Edits to a minibinder against an HTH crp-type domain-containing protein

Target sequence: MDTVPRSPNGFLSSLSASDFELIRPHLRMVDLAADSVLIEADEVLKRAYMPHRGVISLVVKLAKGERVQVAMVGRDSLYGAFTPLVQERVMNNAVVLVPGVASTIELEPLRAAAGQSPTLRTTLIRHGLAVYAQIQQTAGCNAAHTVESRLARYLLHTRDLSGSDKIVLTQEAMAQMIGARRNSVSLVAHTLQQANFIHYSRGHIEITNVDGLIRTACECYATVKSQYARLLHCQEIRG

Starting binder sequence: MTKEEKLIKLESKFKKLKKKWDKNPDDDELTKKVQKFANVLTKYQYFIEYGIDAENIEDIVDEYLEEYDDDD

Predicted starting complex, target first:
């Protein structure tokens, strides 16, 4: 668990002063409670979430009850980026994977601000595209890569978003994270622990060798990280 | 006490609680306390710096300043 965070959410920190002021009066801080469901598929999203600490998991629930994570959103971005631009029901469950705290904003004020500001609108689009890129990569990754390499990828991504090598995460949550059976996840987690890349007990995972975990991870860890950097940081300051 | 003075005091209390947690991270009750305290602290920081509101944050901060004594 991190010390007291001083860095703001990446979407909020990327806004110009004028864009931030358009939404600031409408922002509220809320807890991201462990295991809470922020929204279920086919519901109308009422507010966007910008985590300052914690991780939101986007989960697809299949007809036979399988639940598979398709994206993670944390301090790098926001959940709900496209909703102020196109009014539609959500297509996934959004569940708190790692507890924390987030700013929220009602969608109507956010929509109004996006209508006034092309730069805010572009920023929202870029964050939506980043999540799309993550989901797209995950589709290919789940079809092509091993449980071991995918678990390493997702643990590293969770670490990046939580800012800590110590993560509250059960083996059940890891199974949902990669869409694999618990027995397969348990075997792979044990293998990573025997290699001294992780240490786990009682729903806690500590990453003890980041470089080893990176070497184990499939290419998708680096690919998604690179696409986020390009999409969300591609505008260099022009002097 | 000013808001800034309250924040400094909260940060000091959090550091002490966090040190206790570092020594016993498997304690579920202590983990919940650290998480709740971290949330209150984050909410108050953003309230002071950006004017971003959180429900009852000023009253909650006053409760935390009273509840988490320095005598440990």
């Amino acid at each position: 668990m991190d010390t007291v965070p001083r860095s703001p959410n990446g979407f909020l920190s990327s806004l110009s002063a004028s864009d931030f002021e358009l939404i600031r009066p409408h922002l509220r801080m809320v807890d991201l409670a462990a295991d809470s469901v922020l929204i279920e598929a086919d519901e109308v999203l009422k507010r966007a979430y910008m985590p300052h600490r914690g991780v939101i998991s986007l989960v697809v629930k299949l007809a036979k009850g399988e639940r598979v994570q398709v994206a993670m959103v944390g301090r790098d971005s926001l959940y709900g980026a496209f909703t102020p631009l196109v009014q539609e029901r959500v297509m996934n469950n959004a569940v708190v994977l790692v507890p924390g705290v987030a700013s929220t904003i009602e969608l109507e004020p956010l929509r109004a601000a996006a209508g006034q500001s092309p730069t805010l609108r572009t920023t929202l689009i870029r964050h939506g595209l980043a999540v799309y890129a993550q989901i797209q990569q995950t589709a290919g990754c789940n079809a092509a890569h091993t449980v071991e390499s995918r678990l390493a990828r997702y643990l590293l991504h969770t670490r990046d978003l939580s800012g800590s090598d110590k993560i509250v995460l059960t083996q059940e949550a890891m199974a949902q994270m990669i869409g694999a059976r618990r027995n397969s996840v348990s075997l792979v987690a044990h293998t990573l622990q025997q290699a001294n890349f992780i240490h786990y007990s009682r729903g806690h995972i500590e990453i003890t060798n980041v470089d080893g975990l990176i070497r184990t991870a499939c290419e998708c860890y680096a690919t998604v990280k690179s696409q986020y950097a390009r999409l969300l940081h591609c505008q260099e300051i022009r002097g | 006490m000013t808001k800034e003075e309250k924040l400094i005091k909260l940060e000091s209390k959090f550091k002490k609680l966090k040190k206790k947690w570092d020594k016993n991270p498997d304690d579920d009750e202590l983990t919940k306390k650290v998480q709740k305290f971290a949330n209150v602290l984050t909410k108050y920081q953003y309230f002071i710096e950006y004017g971003i509101d959180a429900e009852n944050i000023e009253d909650i901060v006053d409760e935390y300043l009273e509840e988490y004594d320095d005598d440990d």

All structures and effects on binding described here are computed estimates, and none has been tested experimentally.

Mutant 1. The edit Y50→Q replaced a tyrosine in binder helix 2 that rested against target F20 and hydrogen-bonded through its backbone to target R24. Modeling suggested that the binder lost much of its affinity, and the starting design remained the current lead. No reliable binding arrangement emerged. Glutamine may have given up the ring's packing without supplying a compensating interaction.

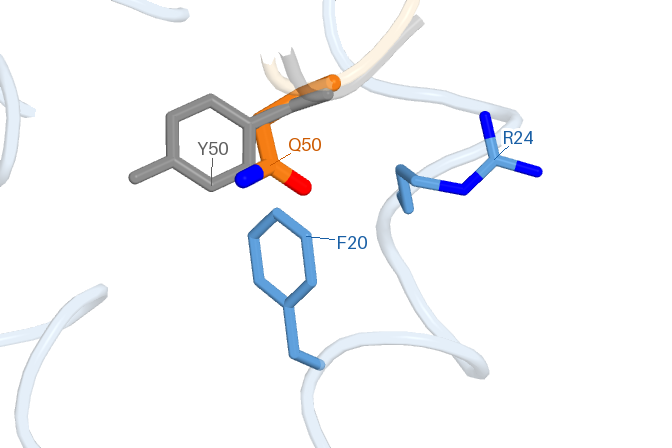
Y50→Q near target F20 and R24, with the old side chain in gray, the new one in orange and target residues in blue. Throughout, dashed lines are the polar contacts of just the one model drawn; the text goes by what most predictions agree on, which may be fewer bonds.

Mutant 2. D26→Y changed a binder loop residue that grazed target S201 and H204, while K43→V removed a helix 2 lysine that lay against target V30 and V101 and formed a salt bridge with D31. The pair was predicted to impair binding severely and was dropped. Y26 met H204, and V43 met M29 and V101. The salt bridge disappeared, as did hydrogen bonds from binder N39 to D31 and binder D53 to M29. These losses plausibly mattered, although neither edit was tested alone.

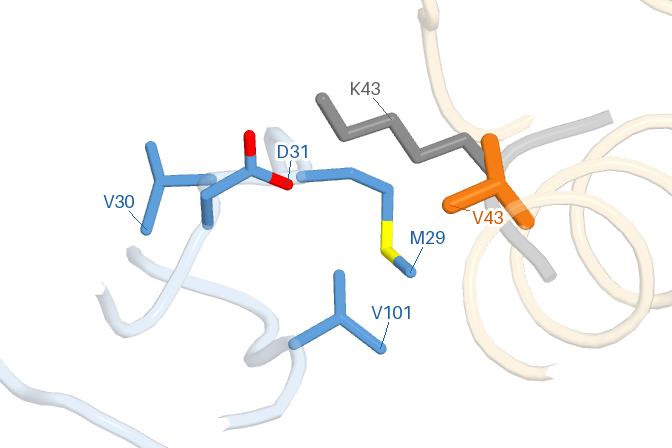
K43→V near target M29, V30, D31 and V101.

Mutant 3. I52→A shortened a binder loop residue that nestled against target L27, R28 and M29. With this edit, the binder's hold was predicted to loosen greatly, so the lead was unchanged. Alanine reached only M29, and binder Y46 lost contact with target P8. A methyl group was probably too small to cover this largely nonpolar patch.

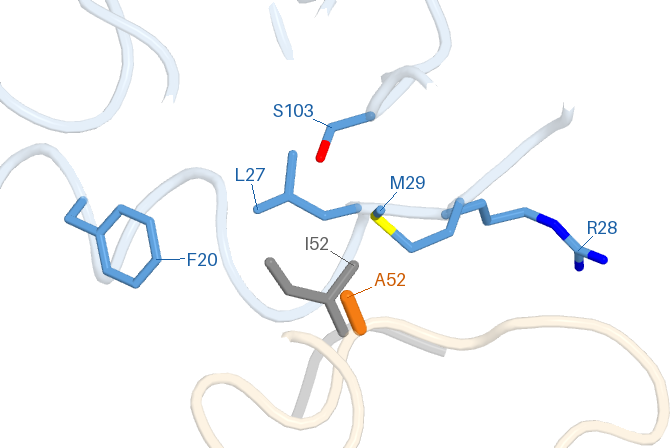
I52→A near target F20, L27, R28 and M29.

Mutant 4. F14→L in binder helix 1 and V34→I in helix 2 altered residues that touched target V4 and M1, respectively. The mutant was expected to bind about as avidly as the current lead and was not adopted. Neither new side chain kept a steady contact with the target, suggesting that these particular contacts with its N-terminus contributed little.

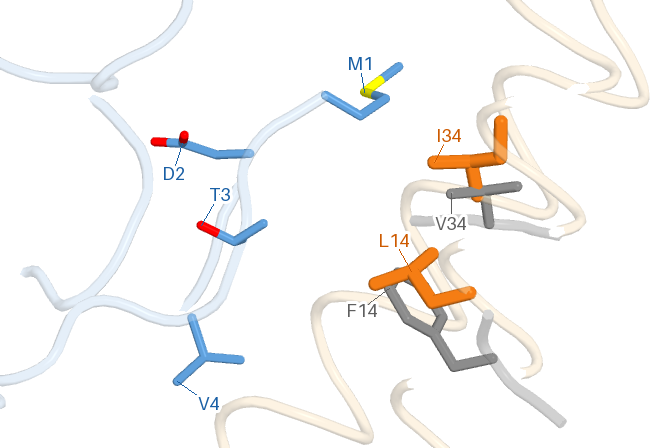
F14→L and V34→I near target M1, D2, T3 and V4.

Mutant 5. I52→Q put a polar amide in place of the binder isoleucine that contacted target L27, R28 and M29. Modeling indicated a large loss of affinity, and the edit was discarded. The binder could not be placed with confidence. An amide is costly to bury without hydrogen-bonding partners, which likely made it a poor match for leucine and methionine.

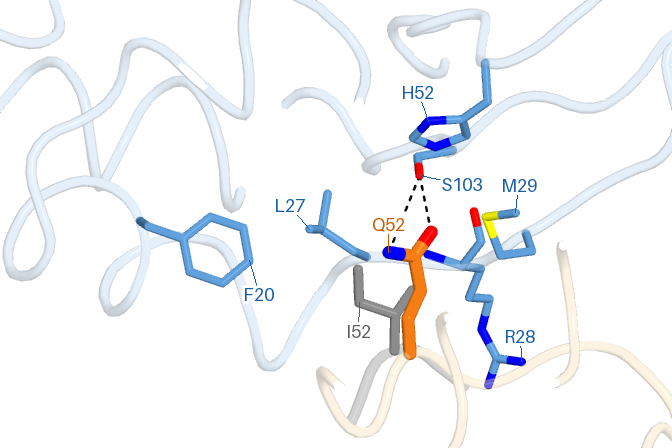
I52→Q near target F20, L27, R28 and M29.

Mutant 6. D53→Q changed a binder loop residue whose backbone hydrogen-bonded to that of target M29. The edit was predicted to improve binding, and this mutant became the current lead. Q53 preserved the backbone bond and added packing against target R28, while binder D28 gained a salt bridge with target R202. The longer, neutral side chain may have lain more readily along the arginine, although other contacts also shifted.

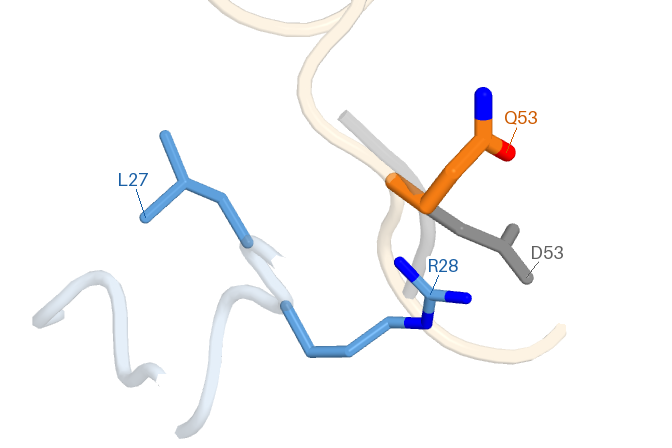
D53→Q near target L27 and R28.

Mutant 7. N39→R replaced a binder helix 2 asparagine that touched target V101 and hydrogen-bonded to D31, R53 and the G100 backbone. The binder's hold was predicted to weaken sharply, and the lead was kept. Arginine formed a salt bridge with D31 and packed against G100 and V101, but the bonds to R53 and G100 were gone, as were binder links to target R202 and H204. A compact, neutral amide seemed better suited to a site bordered by both charges.

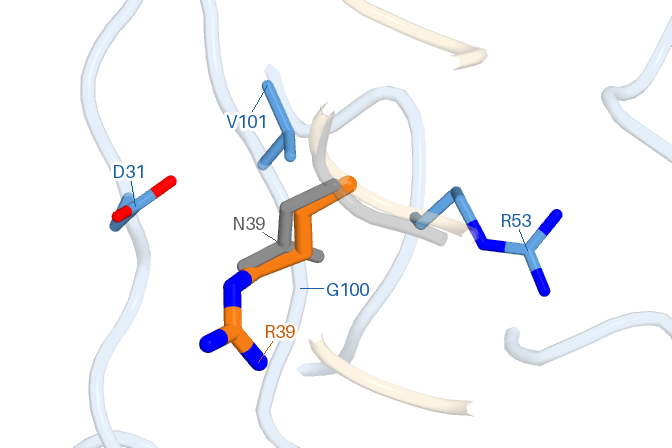
N39→R near target D31, R53, G100 and V101.

Mutant 8. I52→A was tried again, now alongside Q53, in a lead whose isoleucine contacted target F20, L27 and M29. This mutant was expected to bind far less avidly than the current lead and was set aside. Alanine again touched only M29, and binder G51 lost its backbone hydrogen bond to target R24. The apparent need for nonpolar bulk thus held in both backgrounds.

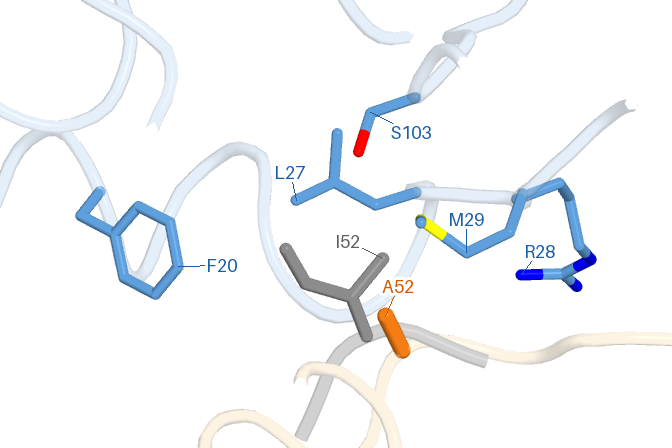
I52→A in the Q53 background, near target F20, L27, R28 and M29.

Mutant 9. A54→I enlarged a binder loop residue that sat against target M29. The modeled affinity fell steeply, and alanine was retained. I54 still touched only M29, while binder G51, I52 and Q53 lost contacts with target R24, F20 and R28, respectively. The branched side chain may have pushed the loop out of position.

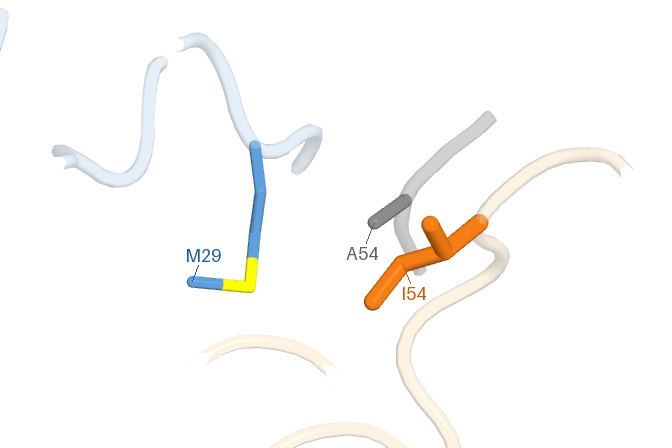
A54→I near target M29.

Mutant 10. I52→W introduced a large aromatic ring where the binder's isoleucine met target F20, L27 and M29. It was predicted to weaken binding greatly and was not kept. Tryptophan maintained those contacts and also reached target L12 and H52, but the binder lost its G51 bond to R24 and its D28 salt bridge to R202. The ring may have been too bulky for the binder to seat properly, despite touching more of the target.

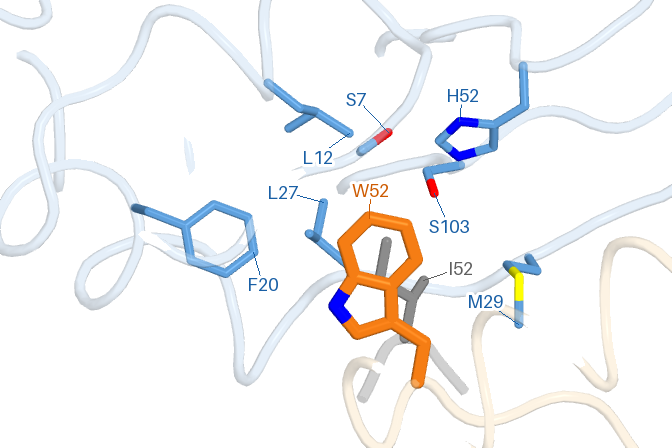
I52→W near target L12, F20, L27, M29 and H52.

Mutant 11. K43→R and A54→V altered binder residues that both touched target M29, with the lysine also contacting V101 and pairing with D31. With both edits present, the binder's grip was predicted to loosen markedly, and the lead stood. R43 kept the salt bridge and bonded to the M29 backbone but left V101. V54 stayed on M29, while binder I52 lost target F20, as it had with A54→I. Crowding at position 54 was therefore plausible, although the arginine could also have been responsible.

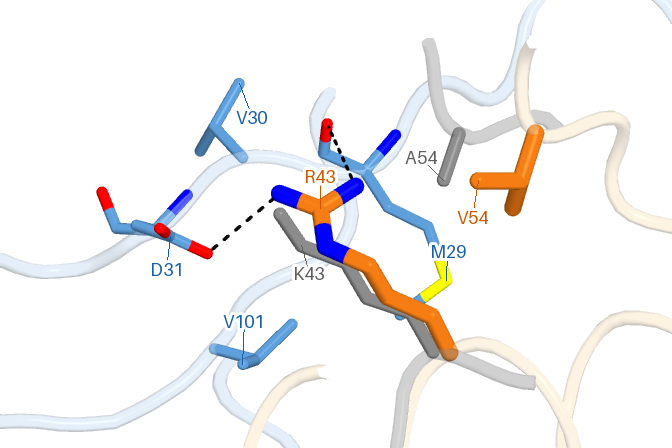
K43→R and A54→V near target M29, V30, D31 and V101.

Mutant 12. D26→E lengthened a binder loop residue that hydrogen-bonded to target S201, and A38→G trimmed a helix 2 residue that only brushed target T3 and R53. The mutant was expected to bind more avidly than the current lead and replaced it, carrying both edits forward. E26 hydrogen-bonded to target H199 and lay against H204, while G38 stayed marginally in touch with R53. Binder D28 and T31 also engaged H204, and P25 met target K166. Glutamate's longer reach may have settled the loop on this patch, but its effect could not be separated from that of the glycine.

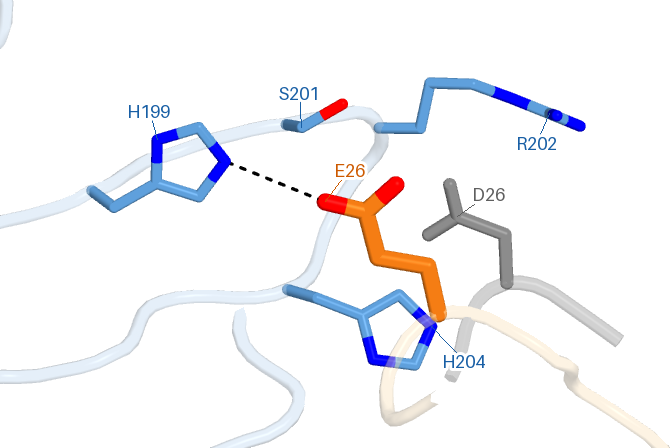
D26→E near target H199, S201, R202 and H204.

Mutant 13. E26→Q neutralized the binder residue contacting target H199 and H204, while Y50→D replaced a tyrosine that now lay against target P8 and F20 and bonded to the R6 backbone. Modeling suggested that the binder roughly retained its affinity, and the lead did not change. Q26 kept H204 but lost the H199 bond. D50 still touched F20, formed a salt bridge with R6 and bonded through its backbone to R24. That charge pair, unavailable to the glutamine of mutant 1, may have offset the missing ring, although the background and accompanying edit also differed.

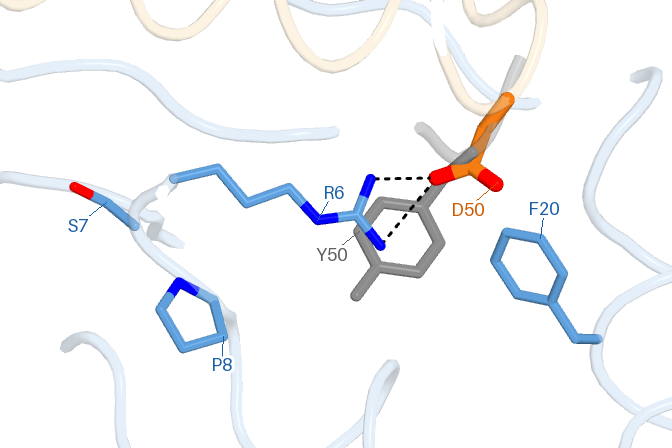
Y50→D near target R6, S7, P8 and F20.

Mutant 14. K43→E reversed the charge of the binder lysine that paired with target D31 and lay across M29 and V101. The edit was predicted to impair binding substantially and was dropped. Glutamate preserved the packing but placed a negative charge close to D31. Exchanging attraction for repulsion was the likely cause.

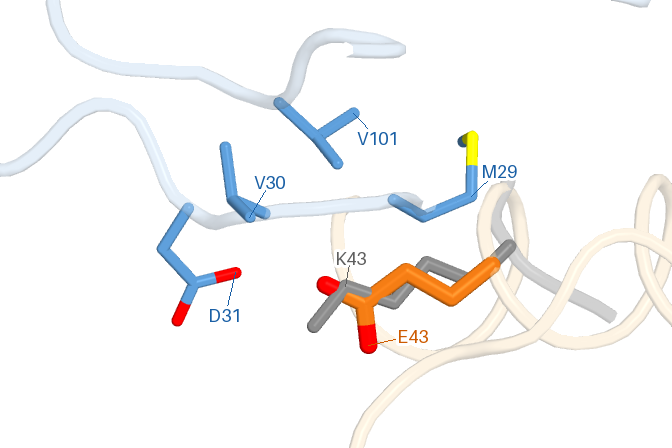
K43→E near target M29, V30, D31 and V101.

Mutant 15. K43→G removed the binder side chain contacting target M29, D31 and V101, and E49→K reversed a helix 2 charge that paired with target R6. Together they were predicted to loosen the binder's hold greatly, and neither was kept. G43 scarcely reached M29, and K49 had no consistent partner. Losing both salt bridges probably contributed, and glycine may also have destabilized the helix, but the individual effects were unresolved.

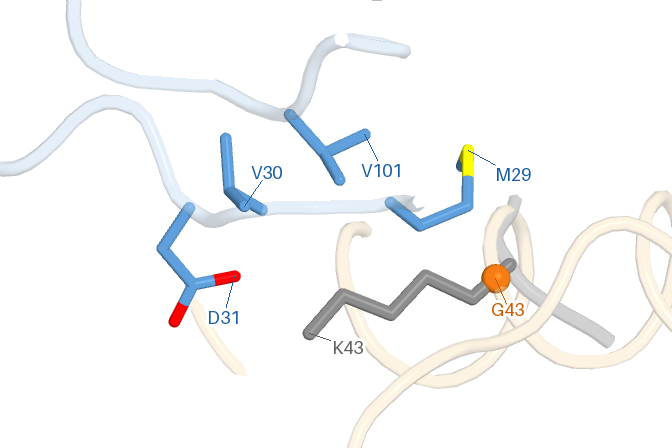
K43→G near target M29, V30, D31 and V101.

Mutant 16. D28→E extended a binder helix 2 residue that hydrogen-bonded to target H204, and I52→R replaced the isoleucine on target F20, L27 and M29. The mutant was expected to bind much less avidly than the current lead and was discarded. Modeling yielded no dependable placement. A charge on the nonpolar patch was the likelier cause, given the other results at position 52, although D28→E was not tested alone.

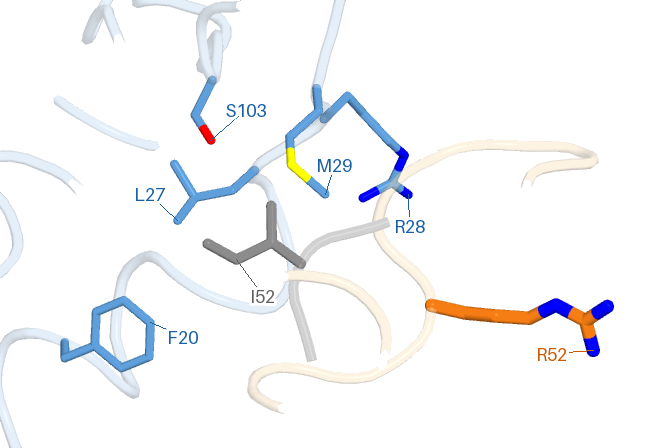
I52→R, overlaid on the earlier design's pose, near target F20, L27, R28 and M29.

Mutant 17. E11→L replaced a binder helix 1 glutamate that had paired with target R6 in the starting design but had no steady contact in the current lead. Modeling pointed to a large drop in affinity, and glutamate was retained. Leucine made no steady contact either. Binder T42 and Y46 lost touch with target V4, and Y46 lost its bond to the P5 backbone, but the contacts did not explain how the edit caused this.

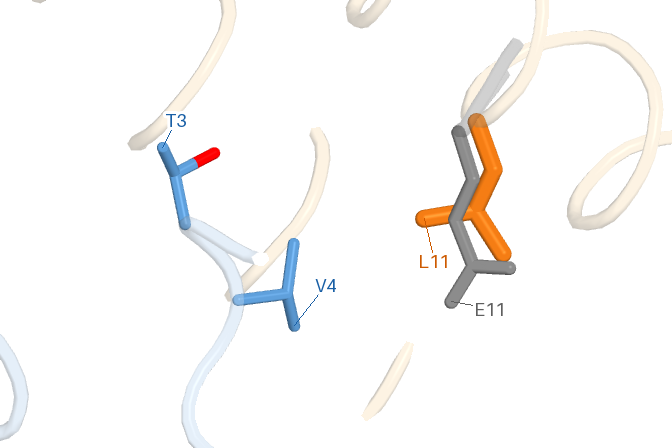
E11→L near target T3 and V4.

The best design overall was mutant 12, which carried D26→E, A38→G and D53→Q. It had a confidently modeled interface and was predicted to bind far better than the starting design.

Final binder sequence: MTKEEKLIKLESKFKKLKKKWDKNPEDDELTKKVQKFGNVLTKYQYFIEYGIQAENIEDIVDEYLEEYDDDD

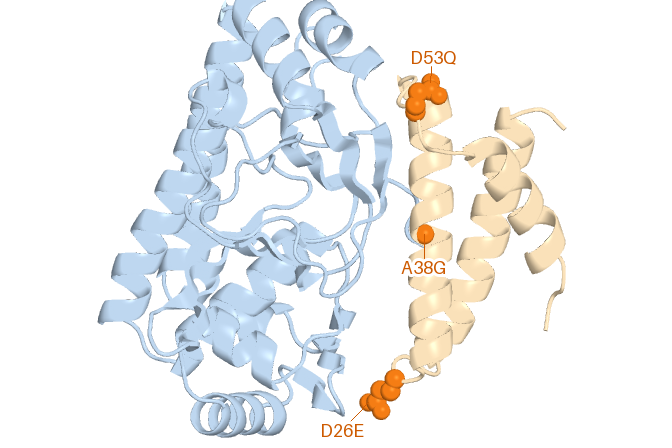
The final complex, with the target in pale blue, the binder in pale orange and side chains that differ from the start as orange spheres.

The predictions favored an interface built on binder helix 2 and the loop after it. Position 52 called for a medium-sized hydrophobic side chain against target F20, L27 and M29, and isoleucine outperformed smaller, bulkier and polar replacements. Beside it, the models preferred glutamine at 53, lying along target R28 with its backbone bonded to M29, and a small alanine at 54. On the helix, they favored lysine at 43 to pair with target D31 while covering M29 and V101, and a compact asparagine at 39 near G100. Binder Y46 and E49 engaged the target's N-terminal segment, though neither was varied alone. Position 50 accommodated tyrosine or, in one paired edit, an aspartate that reached target R6.

A further patch at target K166, H199 and H204 was met by binder residues between 21 and 31, with glutamate at 26 favored in combination with glycine at 38. The predictions argued against a negative charge facing D31, arginine at 39, branched bulk at 54, glutamine at 50 and leucine at 11. A side chain that reached more of the target did not necessarily raise the predicted affinity.